Q: The target is a thioredoxin domain-containing protein from Lahexavirus: MTNVKFFTAAWCVNCKNIKPVVEQYANVEYVDIDTEAGMEAASKLGIRGIPTLVKEDGEKISGANIHKVKEFLGVM

The starting binder is a nanobody: QVQLVESGGGLVQAGGSLRLSCTASGYTFSGVKMAWYRQAPGKERELVAAIMDDGTTNYADSVKGRFTISRDNTKNTVSLQMDSLKPEDTAVYYCNASMTDEEYLISDIFWGQGTQVTVSS

Backbone model:
């Protein structure tokens, strides 16, 4: 299974909407952008919005389009 | 591009008040969340107060009853009224805003540069 960092926050409805799909097809490390560590990680990666998924190789996708998220995770 | 500009920080004696203001520019503002965070030297940044687009508010326990967050969407402004200030409130205060791009279903996140609040005893 693909390993991803899932940049998110508690108030993020779009993050909640994709969470079940991401968890079904990937091993997820959650990064809470409301923390200093999460904010710094997002800044280093140029992440300006959530949800954002980042693979180990640095490839990333942002947004809650389920079809695009599944494609990113290799599921179609 | 949205930019957030804070104002209203400064030096105040304990028991005093300050009003912080943050104005968003460069975009028609319809933020999902507007918030204030603070970071004291040597500590992690923490949520102080948040206000959602439906008017729902959330406060850190340490500021409940003393701080009031409000927003004025016609001026693209979020404010933090800080009363009964204590030396422990000394920190850099950061404005934070999030807006949903409906085309991409992304909540874009913006941070201000911060404004210093110093509370002397």
């Amino acid at each position: 299974m693909t390993n991803v960092k899932f940049f998110t926050a508690a108030w993020c409805v779009n993050c909640k909407n994709i969470k079940p799909v991401v968890e079904q097809y990937a091993n997820v490390e959650y990064v809470d952008i409301d923390t200093e560590a999460g904010m710094e990680a997002a800044s280093k990666l140029g992440i300006r919005g959530i949800p954002t998924l980042v693979k180990e190789d640095g490839e990333k996708i942002s947004g809650a389009n389920i079809h695009k998220v599944k494609e990113f995770l290799g599921v179609m | 591009q949205v930019q957030l500009v804070e104002s209203g920080g400064g030096l105040v004696q304990a028991g005093g008040s300050l009003r912080l203001s943050c104005t968003a520019s460069g975009y028609t503002f319809s933020g999902v969340k507007m918030a204030w965070y603070r970071q004291a030297p040597g500590k992690e940044r923490e949520l102080v107060a948040a206000i959602m687009d439906d008017g729902t508010t959330n406060y850190a326990d340490s500021v409940k009853g003393r701080f009031t967050i409000s927003r004025d969407n016609t001026k693209n402004t979020v404010s933090l009224q800080m009363d009964s200030l204590k030396p422990e409130d000394t920190a850099v205060y950061y404005c934070n805003a999030s807006m949903t791009d409906e085309e991409y279903l992304i909540s874009d996140i913006f941070w201000g540069q911060g404004t210093q609040v110093t509370v002397s005893s």

A: All structures and binding outcomes here are computed, not measured.

Q: Numbering sequentially along each chain, does editing the binder's Ser107 to Thr weaken binding?

A: No, predicted binding is far stronger, and the edit is kept. Both versions of this CDR3 residue rest against target Trp11 and share a backbone hydrogen bond with target Ile50. With the contacts unchanged, one inference is that threonine's beta branch, a fork next to the backbone, steadies an extended conformation.

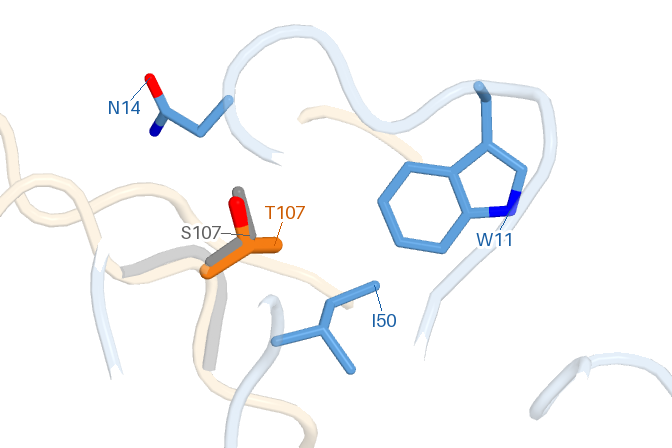
Ser107 to Thr, with the old side chain gray, the new one orange, and target Trp11, Asn14 and Ile50 blue. Each close-up shows one of several predicted models, with close polar atoms joined by dashes; the discussion ignores those that don't recur across predictions.

Q: Is the combined effect of Ser98 to Gly and Asp108 to Ile positive, negative or null?

A: Essentially null for predicted affinity, so neither CDR3 edit is kept. Glycine largely gives up serine's contact with target Trp11, while residue 108 only grazes target Arg48 and Gly49 either way. Binder Ile109 gains contact with target Trp11, and binder Ile106 loses target Gly63.

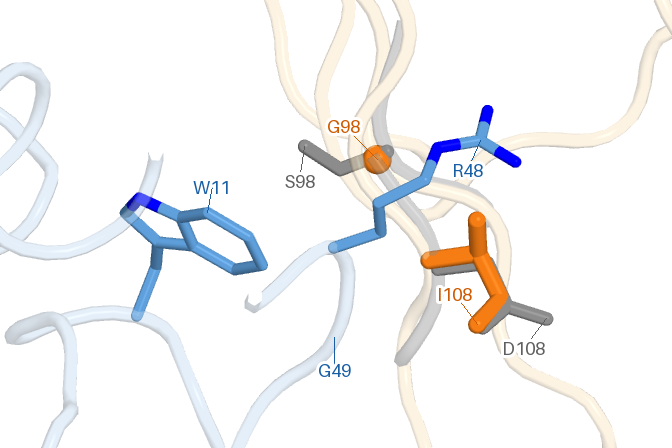
Ser98 to Gly and Asp108 to Ile, with target Trp11, Arg48 and Gly49.

Q: How does Ser98 to Glu look for binding?

A: Poor; predicted binding deteriorates sharply. Serine sits against target Trp11, whereas the variant cannot be placed reliably. A long, charged side chain may not fit beside that aromatic ring.

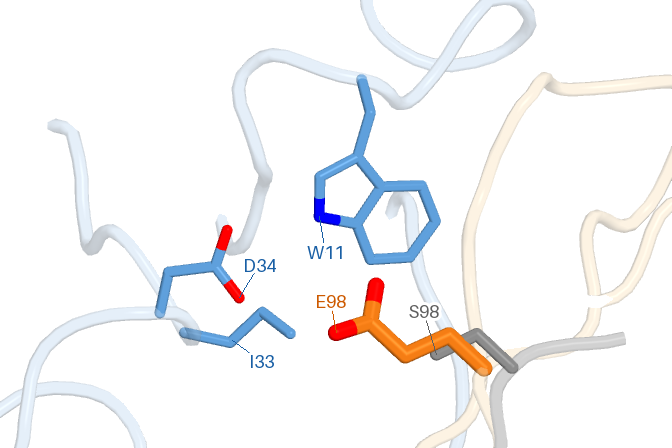
Ser98 to Glu, laid onto the earlier design's pose, with target Trp11, Ile33 and Asp34.

Q: Does the Lys33 to Tyr variant outperform the best design so far?

A: No, it is predicted to underperform badly. This CDR1 lysine lies against target Trp11 and forms a salt bridge with target Asp34. The variant's pose is uncertain, but tyrosine cannot supply the positive charge, which plausibly explains the loss.

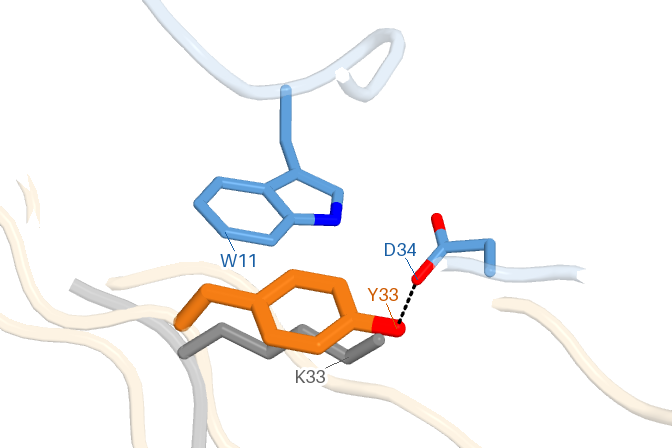
Lys33 to Tyr, with target Trp11 and Asp34.

Q: With Lys33 to Arg and Thr107 to Ile together, does the nanobody bind more tightly?

A: No, far less tightly in the prediction. Arginine keeps the contact with target Trp11 and the salt bridge to target Asp34. Isoleucine keeps threonine's contacts and adds target Cys12. These contacts don't explain the drop, and neither edit can be blamed alone.

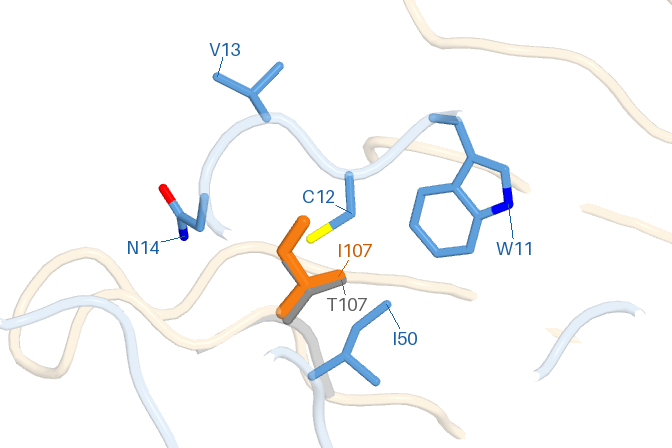
Thr107 to Ile, with target Trp11, Cys12 and Ile50.

Q: Would a colleague be justified in saying that Ile109 to Gln binds more poorly than the best design so far?

A: Yes, predicted binding is much poorer. In CDR3, Ile109 nestles against target Ile33 and makes a backbone hydrogen bond with target Arg48. No dependable pose emerges with glutamine, whose polar amide probably suits that hydrophobic spot badly.

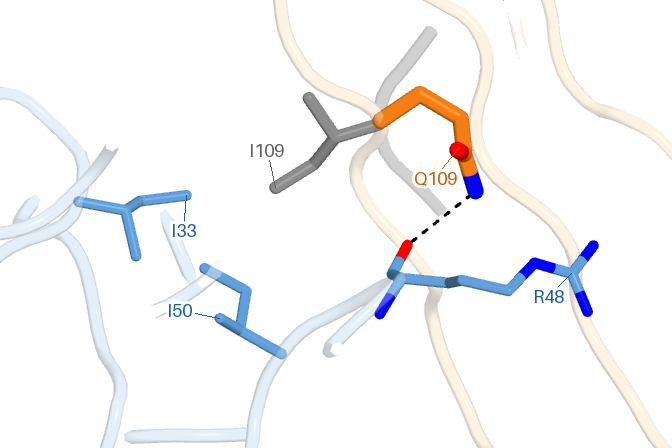
Ile109 to Gln, with target Ile33, Arg48 and Ile50.

Q: Is the effect of Thr107 to Leu on affinity positive, negative or null?

A: Strongly negative, as computed. Threonine engages target Trp11 and Ile50, but the leucine variant has no trustworthy placement. Leucine branches farther from the backbone, so its shape may be unsuitable here.

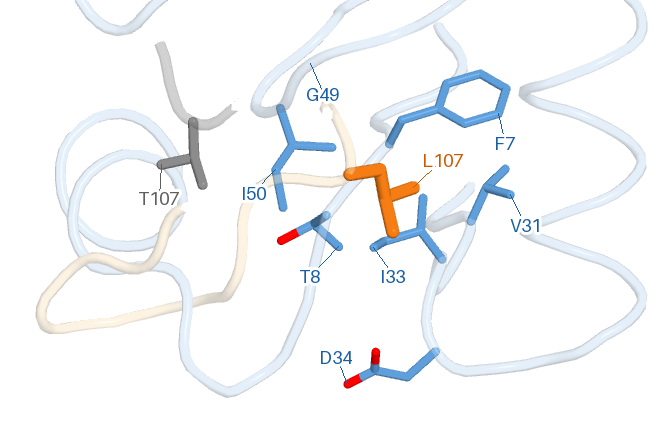
Thr107 to Leu, laid onto the earlier design's pose, with target residues including Ile33, Gly49 and Ile50.

Q: How does Asp108 to Trp look?

A: Promising: predicted binding improves, and Trp108 joins Thr107 in the best design so far. Aspartate only skims target Arg48 and Gly49, while tryptophan lies against both. Its broad ring probably covers the arginine's long side chain and the backbone that glycine leaves exposed.

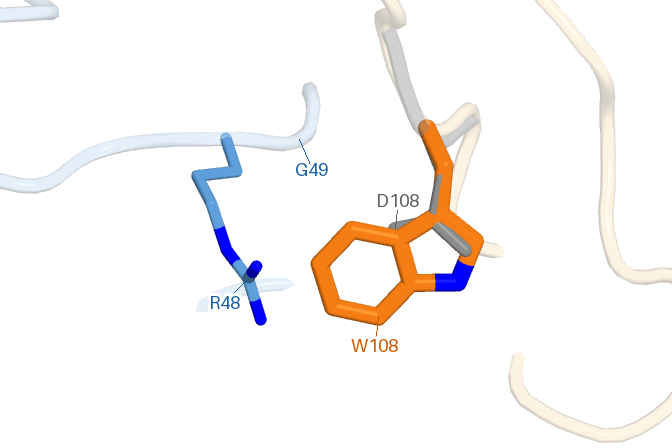
Asp108 to Trp, with target Arg48 and Gly49.

Q: Is it correct that Leu105 to His with Ile109 to Lys outperforms that design?

A: No, the pair is predicted to bind far more weakly. In CDR3, Leu105 contacts target Ala64 and hydrogen bonds to its backbone, while binder Ile109 meets target Ile33 and Ile50. The variant cannot be positioned with confidence. A charge between those target isoleucines could be costly, though histidine may contribute too.

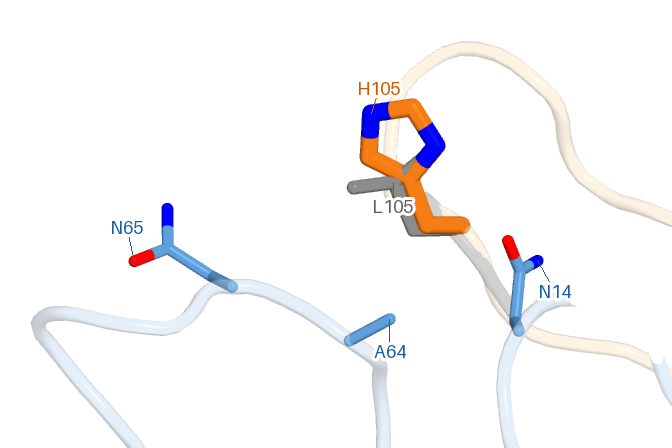
Leu105 to His, with target Asn14, Ala64 and Asn65.

Q: Does Ile109 to Leu bind more tightly than the best design so far?

A: No, about as tightly by prediction, so isoleucine stays. Leucine keeps the contact with target Ile33 and the backbone bond to target Arg48, and trades packing against target Ile50 for Trp11 and Arg48. Binder Glu44 also comes near the like-charged target Glu36. Position 109 seems to tolerate another hydrophobic shape.

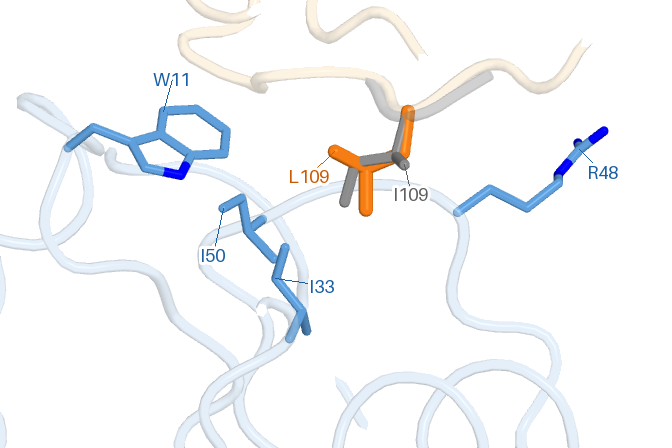
Ile109 to Leu, with target Trp11, Ile33, Arg48 and Ile50.

Q: In your opinion, do Ser98 to Ala and Thr107 to Ile together weaken binding?

A: No, predicted binding is comparable, and neither is kept. Alanine touches target Trp11 as serine does. Isoleucine again adds target Cys12 to threonine's contacts, while binder Ile109 loses target Ile50. Ile107 is thus tolerable here, which casts suspicion on Arg33 in the earlier pair, although the backgrounds differ.

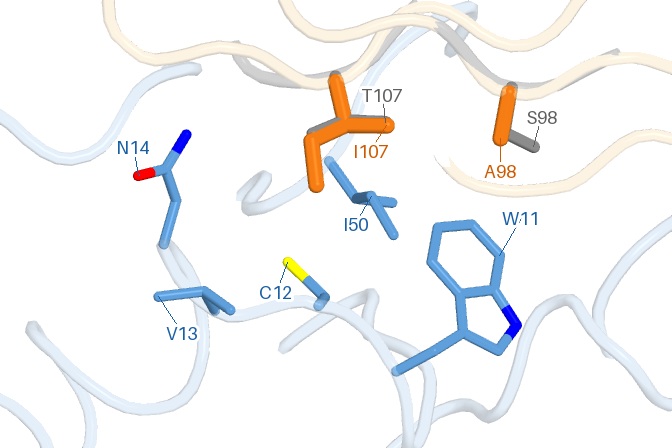
Ser98 to Ala and Thr107 to Ile, with target Trp11, Cys12 and Ile50.

Q: Is Met52 to Ile with Thr100 to Gln positive, negative or null for affinity?

A: Roughly null in the prediction, so both are left behind. In CDR2, either residue at 52 leans on target Trp11. In CDR3, Gln100 turns a glancing contact with target Asn14 into a hydrogen bond, which may merely replace bonds to water.

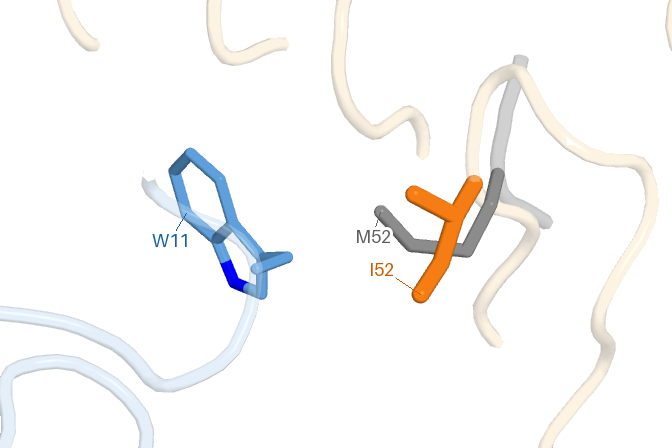
Met52 to Ile, with target Trp11.

Q: How do Thr100 to Leu and Thr107 to Val look together?

A: Promising: modelled binding improves, and both are carried forward. Residue 100 still only brushes target Asn14, and valine retains the contact with target Trp11 and the backbone bond to target Ile50. Valine has threonine's shape with a methyl replacing the hydroxyl, which may suit the ring, but neither edit can take the credit alone.

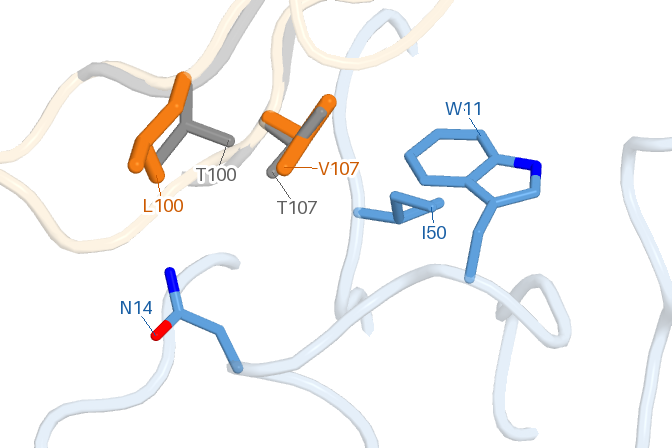
Thr100 to Leu and Thr107 to Val, with target Trp11, Asn14 and Ile50.

Q: Is it correct to say that Met52 to Leu outperforms this design?

A: No, predicted binding is on par, and methionine stays. Both side chains meet target Trp11, as isoleucine does, suggesting that several medium-sized hydrophobic residues serve here.

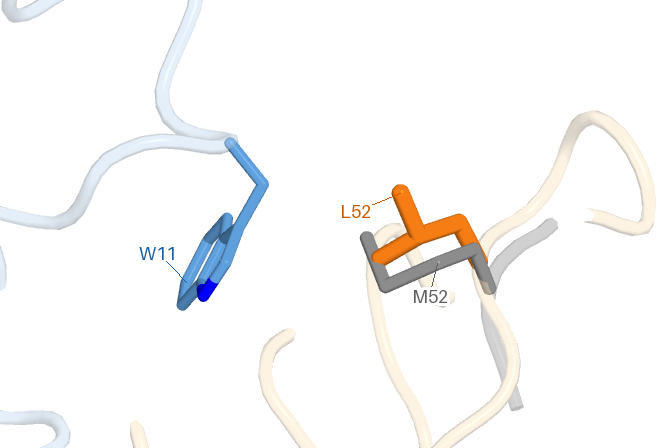
Met52 to Leu, with target Trp11.

Q: Does the Ser98 to Ile variant bind more tightly?

A: No, it is expected to bind far less tightly. Isoleucine still touches target Trp11, but the interface shifts: binder Lys33, Trp108 and Ile109 lose their packing against target Trp11, Gly49 and Ile33, respectively. New polar links, from binder Arg45 to target Glu40 and Ser43 and from binder Leu47 to target Glu36, apparently fail to compensate. The added bulk probably pushes its neighbours out of place.

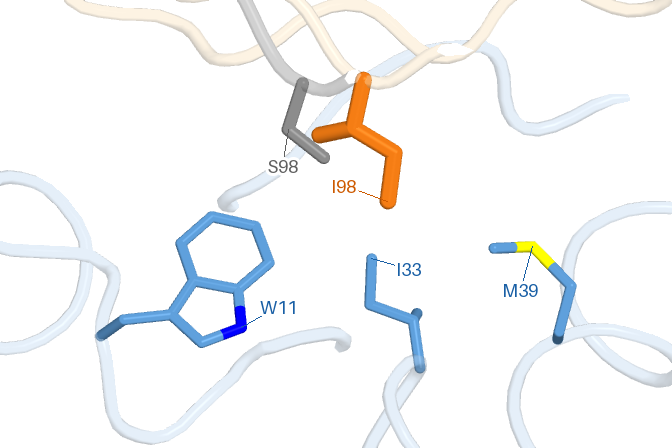
Ser98 to Ile, with target Trp11, Ile33 and Met39.

Q: Would you say Asp54 to Tyr binds more poorly than the best design so far?

A: No, predicted binding is comparable, and aspartate stays. Neither residue at this CDR2 position makes a lasting contact with the target, which probably explains the indifference.

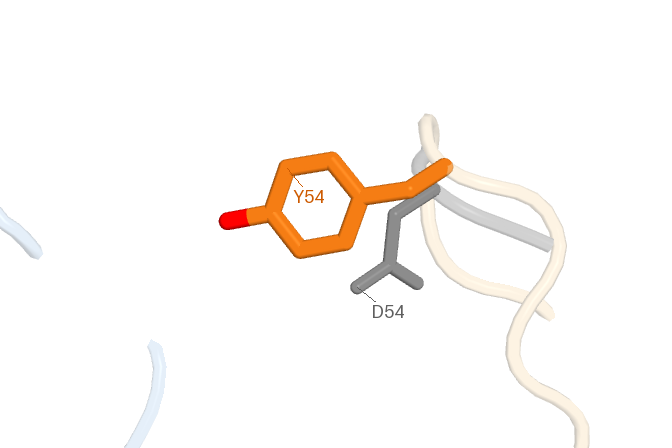
Asp54 to Tyr, with no target residue close enough to draw.

Q: Is the effect of Trp108 to Gln positive, negative or null?

A: Negative: predicted affinity falls, so tryptophan stays. Close packing against target Arg48 and Gly49 dwindles to a light touch. Binder Ile106 also loses target Gly63, and binder Glu44 approaches the like-charged target Glu36. This supports the inference that the broad ring matters.

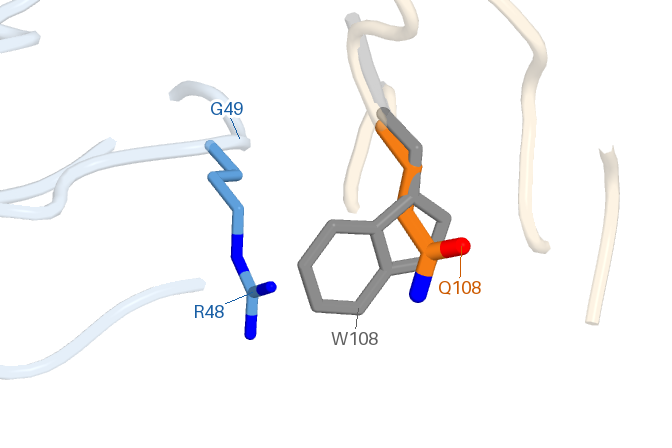
Trp108 to Gln, with target Arg48 and Gly49.

Q: Does Tyr104 to Phe tighten binding?

A: No, modelled binding is about as tight, and tyrosine stays. Either ring at this CDR3 position hardly reaches target Gly63 and Ala64, so the hydroxyl seems to add little.

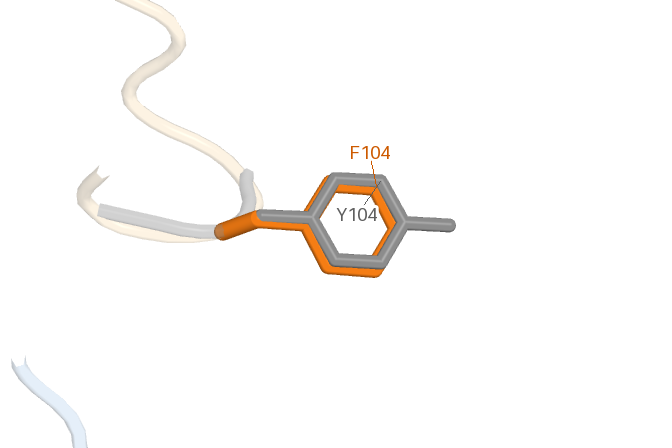
Tyr104 to Phe, with no target residue close enough to draw.

Q: Which design is best overall?

A: The one carrying Thr100 to Leu, Ser107 to Val and Asp108 to Trp. It is predicted to bind far better than the starting nanobody, and its interface is modelled with confidence.

Its sequence is: QVQLVESGGGLVQAGGSLRLSCTASGYTFSGVKMAWYRQAPGKERELVAAIMDDGTTNYADSVKGRFTISRDNTKNTVSLQMDSLKPEDTAVYYCNASMLDEEYLIVWIFWGQGTQVTVSS

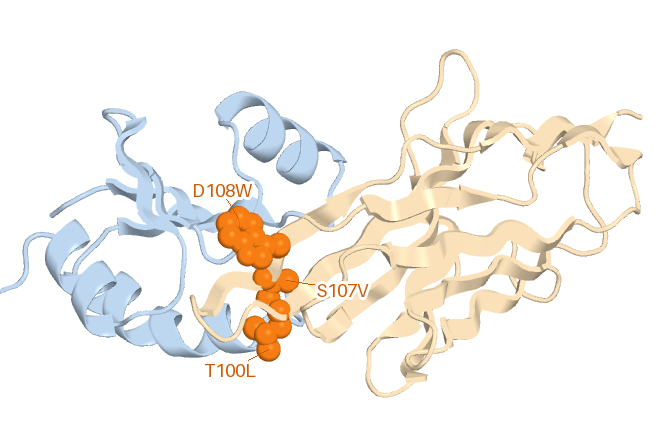
The whole final complex, with the target pale blue, the binder pale orange, and side chains that differ from the start as orange spheres.

Q: What does this target want from a binder?

A: The predictions favor a snug fit around target Trp11, supplied by binder Val32, Lys33, Met52, Ser98 and Val107. They favor lysine at 33, paired with target Asp34, a small residue at 98, and a compact beta-branched one at 107, while 52 accepts several hydrophobic side chains.

Along CDR3, binder residues 105, 107 and 109 make backbone hydrogen bonds to target Ala64, Ile50 and Arg48, respectively. Beside those bonds, the predictions favor tryptophan at 108, over target Arg48 and Gly49, and isoleucine or leucine at 109, against target Ile33. The binder's framework completes the modelled interface, with Tyr37 and Trp111 against target Met39 and binder Arg45 paired with target Glu36.

The predictions argue against tyrosine, and possibly arginine, at binder position 33, bulky side chains at 98, leucine at 107, giving up the ring at 108, and polar residues at 109.